Researcher: The target is a cytochrome b5 heme-binding domain-containing protein from Eumetazoa: MDRMVSLKEIQKHNKVDNAWIVIDGKVYNVSSYIASHPGGDSILKNVGGDATEGFHNQPAHRVVKNHIASLLQKFYVGLLALEKENFDNQP

The starting minibinder is: SKKEKLIKRYKKEYEEAKKWFKKQYEKTGKISSPELENSKTFDEFMALYKKAYEENLEEELKKVQ

Predicted structure:
């Protein structure tokens, strides 16, 4: 069973040495990647949040999707817990 | 054919990616790729990236039957 991770929890991981991102509803801990890749790429601009659009807008990611999916799996934390970003009616 | 269209689309995007990598390298002197960057020259990186692109395309072509 995959770990379910809230957006609030992800937002706590918003520093270079404690960095999580969301791509396509999946949460990744990219802290060790950033430490070994200090120049960064588009992943870095969405640390602590949802990087899905930035990730897919990068041409370099689209033609090697299978390679990147294998790489990202190494950093997998769990699934984003927000169900379709439903607008919650406050009681 | 469907295979020819897929090859053409992937090649177009691959050419775009090459331009993007070259532009980033010209701006920063660094290779902007997660796994391939730390131990390779730019030319070696681009050769590895090309191989990854070719492998990815081959896998996608197998799905077009």
């Amino acid at each position: 069973m995959d770990r379910m991770v809230s957006l609030k929890e992800i937002q706590k991981h918003n520093k270079v040495d404690n960095a999580w991102i969301v791509i396509d509803g999946k949460v990744y801990n990219v802290s060790s990647y950033i430490a070994s890749h200090p120049g960064g790429d588009s992943i870095l601009k969405n640390v602590g949040g949802d990087a899905t659009e930035g990730f897919h807008n990068q041409p370099a990611h689209r033609v090697v999707k299978n390679h990147i999916a294998s790489l990202l799996q190494k950093f997998y934390v769990g699934l984003l817990a927000l169900e379709k970003e439903n607008f919650d009616n406050q009681p | 054919s469907k295979k020819e269209k897929l090859i053409k689309r992937y090649k177009k995007e691959y050419e775009e990616a090459k331009k993007w990598f070259k532009k980033q390298y010209e701006k920063t002197g660094k290779i902007s790729s997660p796994e391939l960057e730390n131990s390779k020259t730019f030319d070696e990186f681009m050769a590895l990236y090309k191989k990854a692109y070719e492998e990815n395309l081959e896998e996608e072509l197998k799905k077009v039957q």

Modeller: Every structure and effect on binding here is a computed prediction, not a measurement.

Researcher: What's the verdict on changing the binder's tyrosine 10 to isoleucine, serine 32 to asparagine, tyrosine 53 to aspartate and asparagine 56 to tryptophan?

Modeller: Unfavourable, with weaker predicted binding. Neither design is placed reliably on the target, so contacts can't explain it. The starting design remains the reference, our best so far.

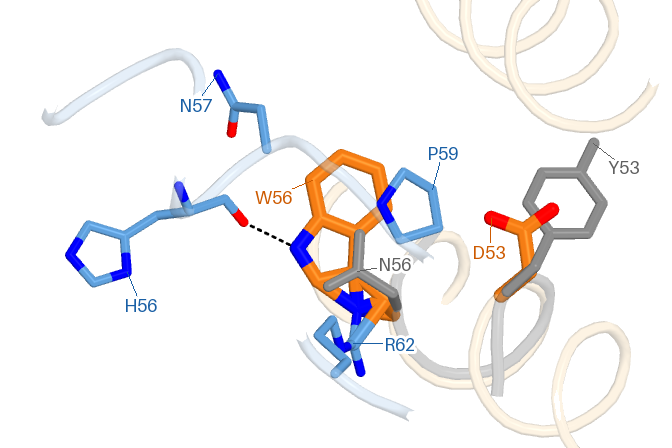
Asparagine 56 to tryptophan and tyrosine 53 to aspartate near target Pro59 and Arg62, with old side chains gray, new ones orange and target residues blue. Here and below, any dashes link polar atoms that lie close in one sampled model; the text goes by what most predictions agree on, which may be fewer bonds.

Researcher: Would one anticipate weaker binding from glutamate 13 to lysine, proline 34 to tyrosine, glutamate 37 to tyrosine and asparagine 38 to threonine?

Modeller: Yes, weaker binding is anticipated, again without a trustworthy pose to interpret. The reference stands.

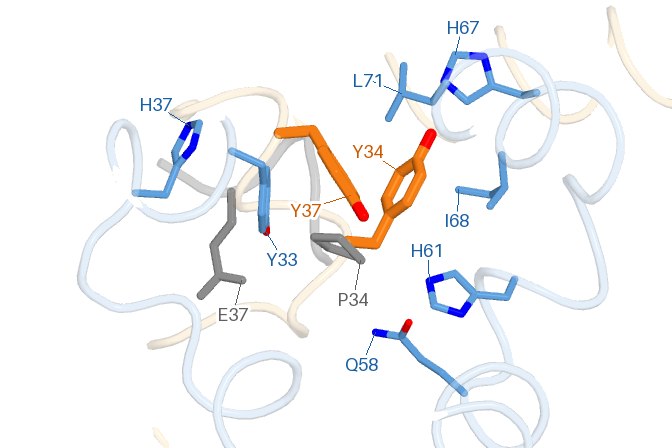
Proline 34 and glutamate 37 to tyrosine, with target Tyr33, His61 and Ile68.

Researcher: What happens with tyrosine 10 to valine, tyrosine 14 to glutamate, glutamate 37 to tyrosine and asparagine 56 to tryptophan?

Modeller: Predicted binding gets weaker, so these are dropped. The binder's placement is still too uncertain to suggest why.

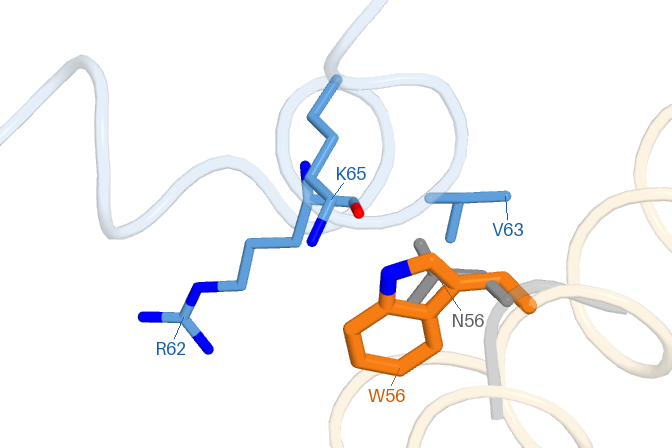
Asparagine 56 to tryptophan, with target Arg62, Val63 and Lys65.

Researcher: Is a variant with glutamate 16 to arginine, glutamate 35 to isoleucine, asparagine 38 to lysine and glutamate 60 to aspartate going to bind worse?

Modeller: No, about equally in the prediction. No dependable interface emerges, and we keep the reference.

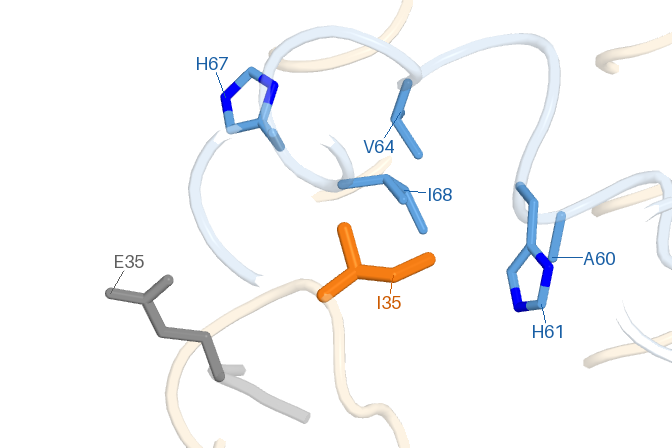
Glutamate 35 to isoleucine, with target His61, Val64 and Ile68.

Researcher: With proline 34 to phenylalanine, is binding tightened or loosened?

Modeller: Tightened, by the look of the model, and this becomes the reference. There is now a credible pose, with Phe34 in the binder's loop resting against target His61 and Ile68. The aromatic ring probably supplies a hydrophobic anchor, and removing proline may also free the loop's backbone.

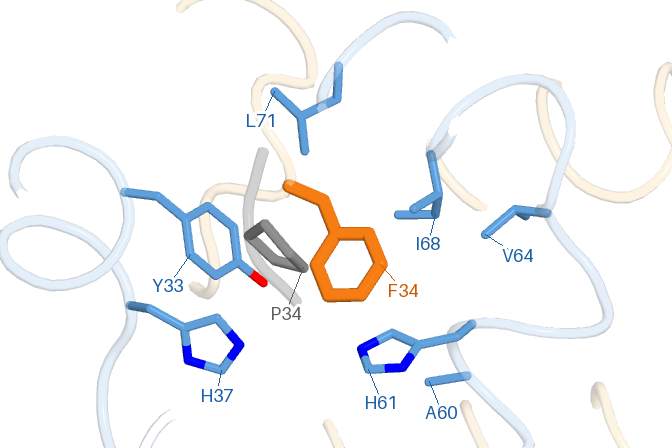
Proline 34 to phenylalanine, with target His61 and Ile68.

Researcher: Does combining tryptophan 20 to glutamine, serine 33 to aspartate and glutamate 35 to phenylalanine enhance affinity?

Modeller: Yes, predicted affinity is enhanced, and all three carry forward. Binder Glu35 only grazes target His67 and Leu71, whereas Phe35, in a shifted pose, nestles among target Ile23, Ile43, Phe55, His61, Ile68 and Leu72. Binder Phe34 moves over to target Val30 and Ile43.

Binder position 33 trades a hydrogen bond to target Ser36 for one to His61. In the first helix, position 20 leaves target Asp41 and brushes Pro59 and Ala60. Filling a largely nonpolar pocket with a ring plausibly helps, but the substitutions aren't separated here.

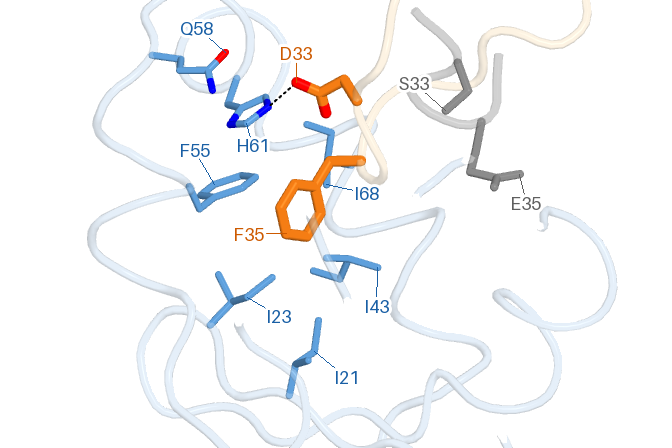
Glutamate 35 to phenylalanine and serine 33 to aspartate, with target Ile43, Phe55 and His61.

Researcher: What's the verdict on tyrosine 14 to serine, alanine 17 to valine, phenylalanine 35 to histidine and leucine 36 to alanine?

Modeller: Unfavourable, with far weaker predicted binding and no reliable pose. In the reference, which stays, binder Phe35 fills the pocket, Leu36 meets target His61 and Ile68, Ala17 meets target Ala60, and Tyr14 skims target Val63. A more polar ring and a shortened neighbour may undo the loop's packing, though any of the four could contribute.

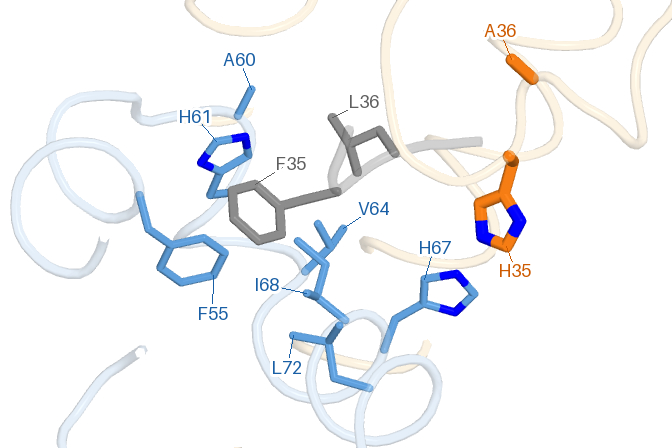
Phenylalanine 35 to histidine and leucine 36 to alanine, with target Phe55, His61 and Ile68.

Researcher: Would one anticipate weaker binding from glutamate 13 to aspartate, phenylalanine 34 to leucine and tyrosine 53 to isoleucine?

Modeller: Yes, much weaker binding is anticipated, so the reference holds. There, binder Glu13 forms a salt bridge with target Arg62, Phe34 covers target Val30, Tyr33, Ile34 and Ile43, and Tyr53 leans on target Val63. The smaller replacements may fall short of those partners, but the variant's pose is too doubtful to tell.

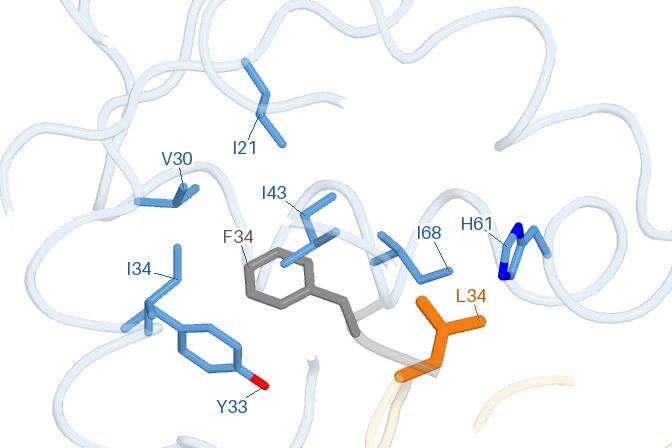
Phenylalanine 34 to leucine, with target Val30, Tyr33, Ile34 and Ile43.

Researcher: What happens if we go with arginine 9 to glutamate, tyrosine 49 to phenylalanine, alanine 52 to leucine and asparagine 56 to aspartate?

Modeller: Predicted binding improves, making this the reference. In the binder's second helix, Phe49 gives up tyrosine's hydrogen bond to the target's Ala60 backbone, but touches Val63 as well as Ala60 and Val64. Leu52 meets target Val64 and His67, as alanine does, perhaps more fully. Asp56 keeps hydrogen bonds to target Lys65 and Asn66 while losing one to Val63's backbone. Position 9 makes no lasting contact either way.

In the loop, Phe35 gains a backbone hydrogen bond to target His67, and Leu36 leaves target Ile68. Better nonpolar coverage may explain the gain, though no single substitution can be credited.

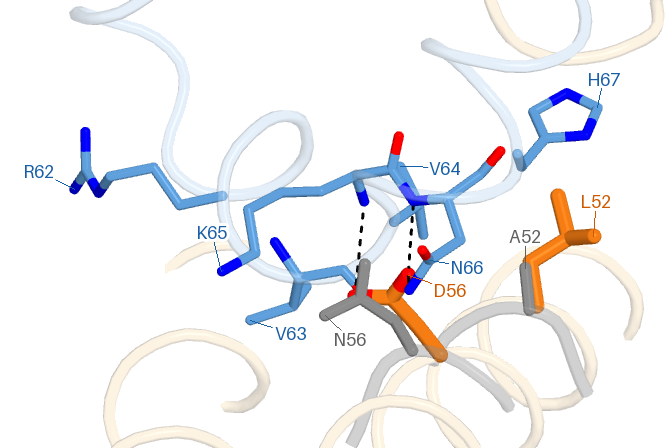
Asparagine 56 to aspartate and alanine 52 to leucine, with target Val64, Lys65, Asn66 and His67.

Researcher: With tyrosine 10 to methionine, phenylalanine 35 to isoleucine and leucine 52 to phenylalanine, is binding tightened or loosened?

Modeller: Greatly loosened, as modelled, so none is kept. The pose shifts, and binder Ile35 reaches only target Val64 and Ile68, while Phe34 loses target Ile34 and Ile43. Met10 scarcely reaches target Val63, where tyrosine rests, and position 52 keeps its partners. This suggests that the pocket needs shape as well as hydrophobicity.

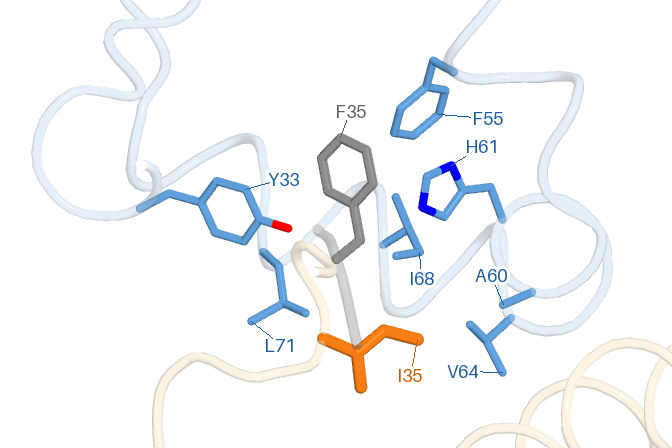
Phenylalanine 35 to isoleucine, with target Phe55, Val64 and Ile68.

Researcher: Does the tyrosine 14 to valine variant show enhanced affinity over the reference?

Modeller: No, predicted affinity is sharply diminished, so tyrosine stays. Valine sits against target Val63, which tyrosine only skims, but the binder repositions. Its Asp33 loses target His61, and its Phe34 leaves target Val30 for Ala60 and His61. Tyr14 may support the binder's own shape or orientation.

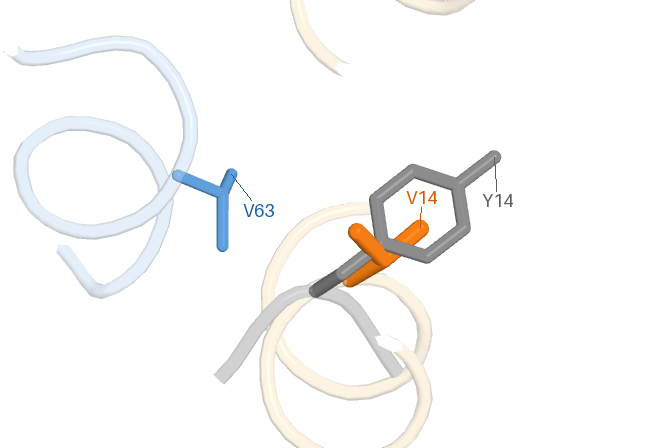
Tyrosine 14 to valine, with target Val63.

Researcher: What's the verdict on leucine 36 to glutamine?

Modeller: Unfavourable, with far weaker computed binding, so leucine stays. It only brushes target Val64 and His67, whereas glutamine lies against target Tyr33 and Leu71 in an altered pose. Again, binder Asp33 loses target His61 and Phe34 loses target Val30. Leucine's nonpolar side chain may help hold the loop in place.

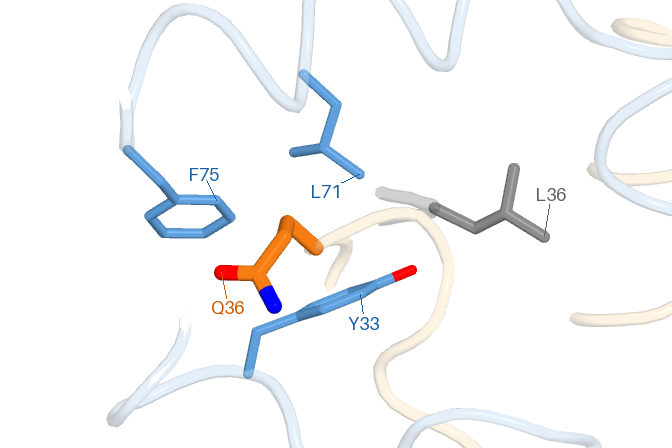
Leucine 36 to glutamine, with target Tyr33, Leu71 and Phe75.

Researcher: Would one anticipate weaker binding from lysine 8 to glutamate, glutamine 20 to tryptophan, phenylalanine 34 to serine and leucine 52 to alanine?

Modeller: Yes, much weaker binding is anticipated, and the reference stands. Binder Ser34 keeps the backbone hydrogen bond to target Tyr33 but none of the ring's packing, and Asp33 loses target His61. Trp20 touches target Gln58 alongside Pro59, Ala52 retains leucine's partners, and position 8 stays clear. The uncovered hydrophobic patch is a likely contributor.

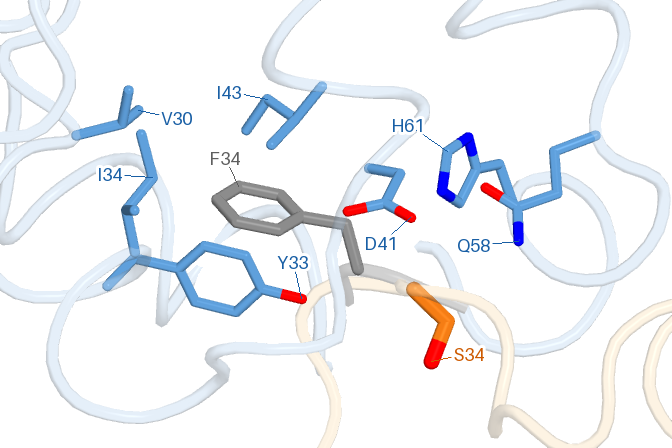
Phenylalanine 34 to serine, with target Val30, Tyr33, Ile34 and Ile43.

Researcher: What happens if we go with leucine 48 to lysine?

Modeller: Predicted binding improves, and this becomes the reference. Neither residue steadily touches the target, and binder Phe35 even loses target Ile23, so contacts don't explain it. Lysine may simply suit an exposed spot on the second helix.

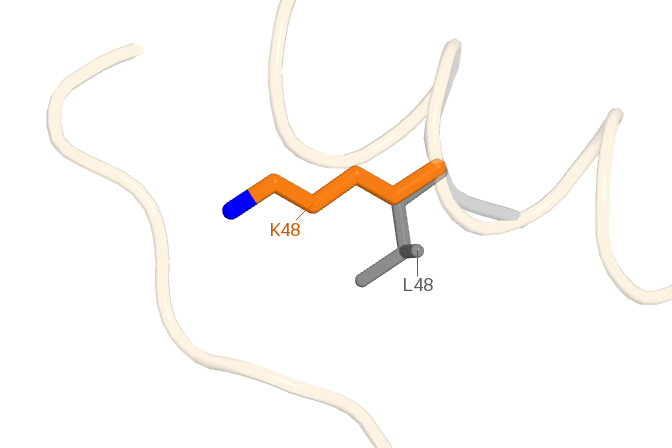
Leucine 48 to lysine, with no target residue close enough to draw.

Researcher: Is a variant with glutamine 20 to tryptophan, phenylalanine 34 to leucine and glutamate 59 to lysine going to bind worse?

Modeller: Yes, far worse in the prediction, so it is set aside. Binder Leu34 abandons the patch around target Val30 for Ala60, Val64 and Ile68, and its backbone hydrogen bond switches from target Tyr33 to His67. Position 20 moves from target Pro59 to Gln58, while position 59 stays on target Asn66. Leucine may be a poor substitute for the flat ring, though it isn't changed alone.

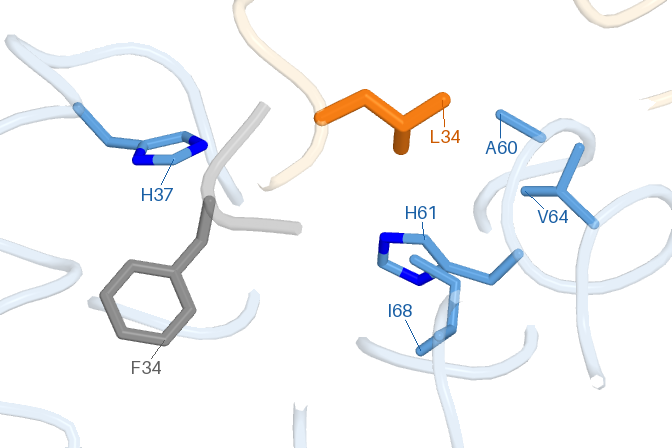
Phenylalanine 34 to leucine, with target Ala60, Val64 and Ile68.

Researcher: With phenylalanine 35 to glutamate, is binding tightened or loosened?

Modeller: Greatly loosened, by the look of the model, so phenylalanine stays. Glutamate loses most of the pocket, touching target Leu71, hydrogen bonding to Tyr33 and sitting near the like-charged Asp41. Binder Asp33 also loses target His61. Lost hydrophobic burial and charge repulsion probably both count.

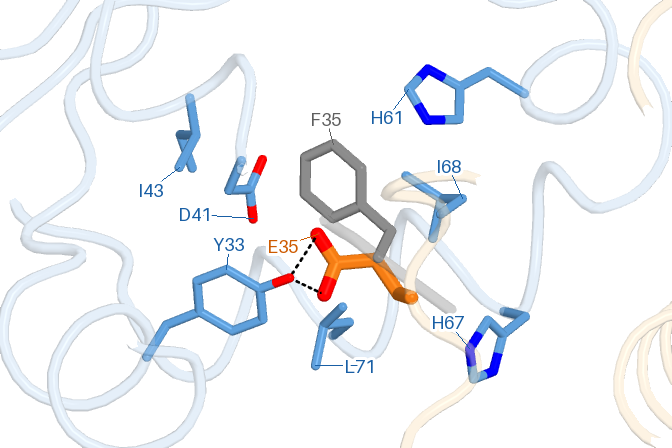
Phenylalanine 35 to glutamate, with target Tyr33, Asp41 and Leu71.

Researcher: Which design comes out best?

Modeller: The one completed by Lys48, which also carries Glu9, Gln20, Asp33, Phe34, Phe35, Phe49, Leu52 and Asp56. It has a confidently modelled interface and far better predicted binding than the start: SKKEKLIKEYKKEYEEAKKQFKKQYEKTGKISDFFLENSKTFDEFMAKFKKLYEEDLEEELKKVQ

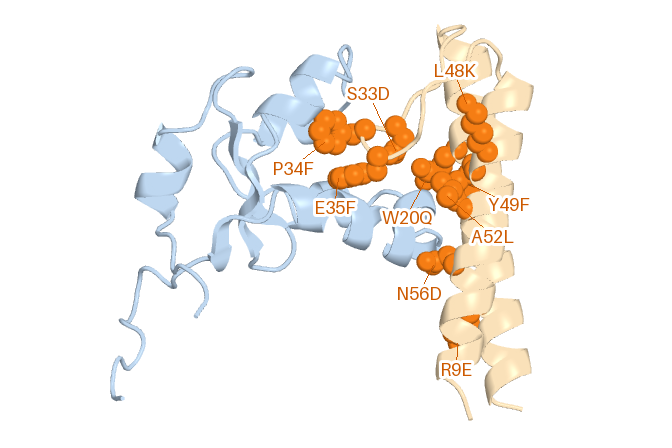
The final complex, with the target pale blue, the binder pale orange and substituted side chains as orange spheres.

Researcher: So what does this target want from a binder?

Modeller: The predictions favour adjacent phenylalanines in the binder's loop: Phe34 on target Val30, Tyr33, Ile34 and Ile43, and Phe35 among target Ile43, Phe55, His61, Ile68, Leu71 and Leu72. Beside them, Asp33 hydrogen bonds to target His61 despite lying near Asp41.

From the binder's helices, they favour nonpolar cover for target Pro59, Ala60, Val63 and Val64, supplied by Tyr10, Ala17, Phe21, Phe49, Leu52 and Tyr53. Polar partners complete the interface, with binder Glu13 pairing with target Arg62, and binder Asp56 and Glu60 hydrogen bonding to target Asn66.

They argue against smaller or polar replacements for either phenylalanine, most directly glutamate at 35. They also favour keeping binder Tyr14, Leu36 and Lys48, which matter to predicted binding despite making little or no contact with the target.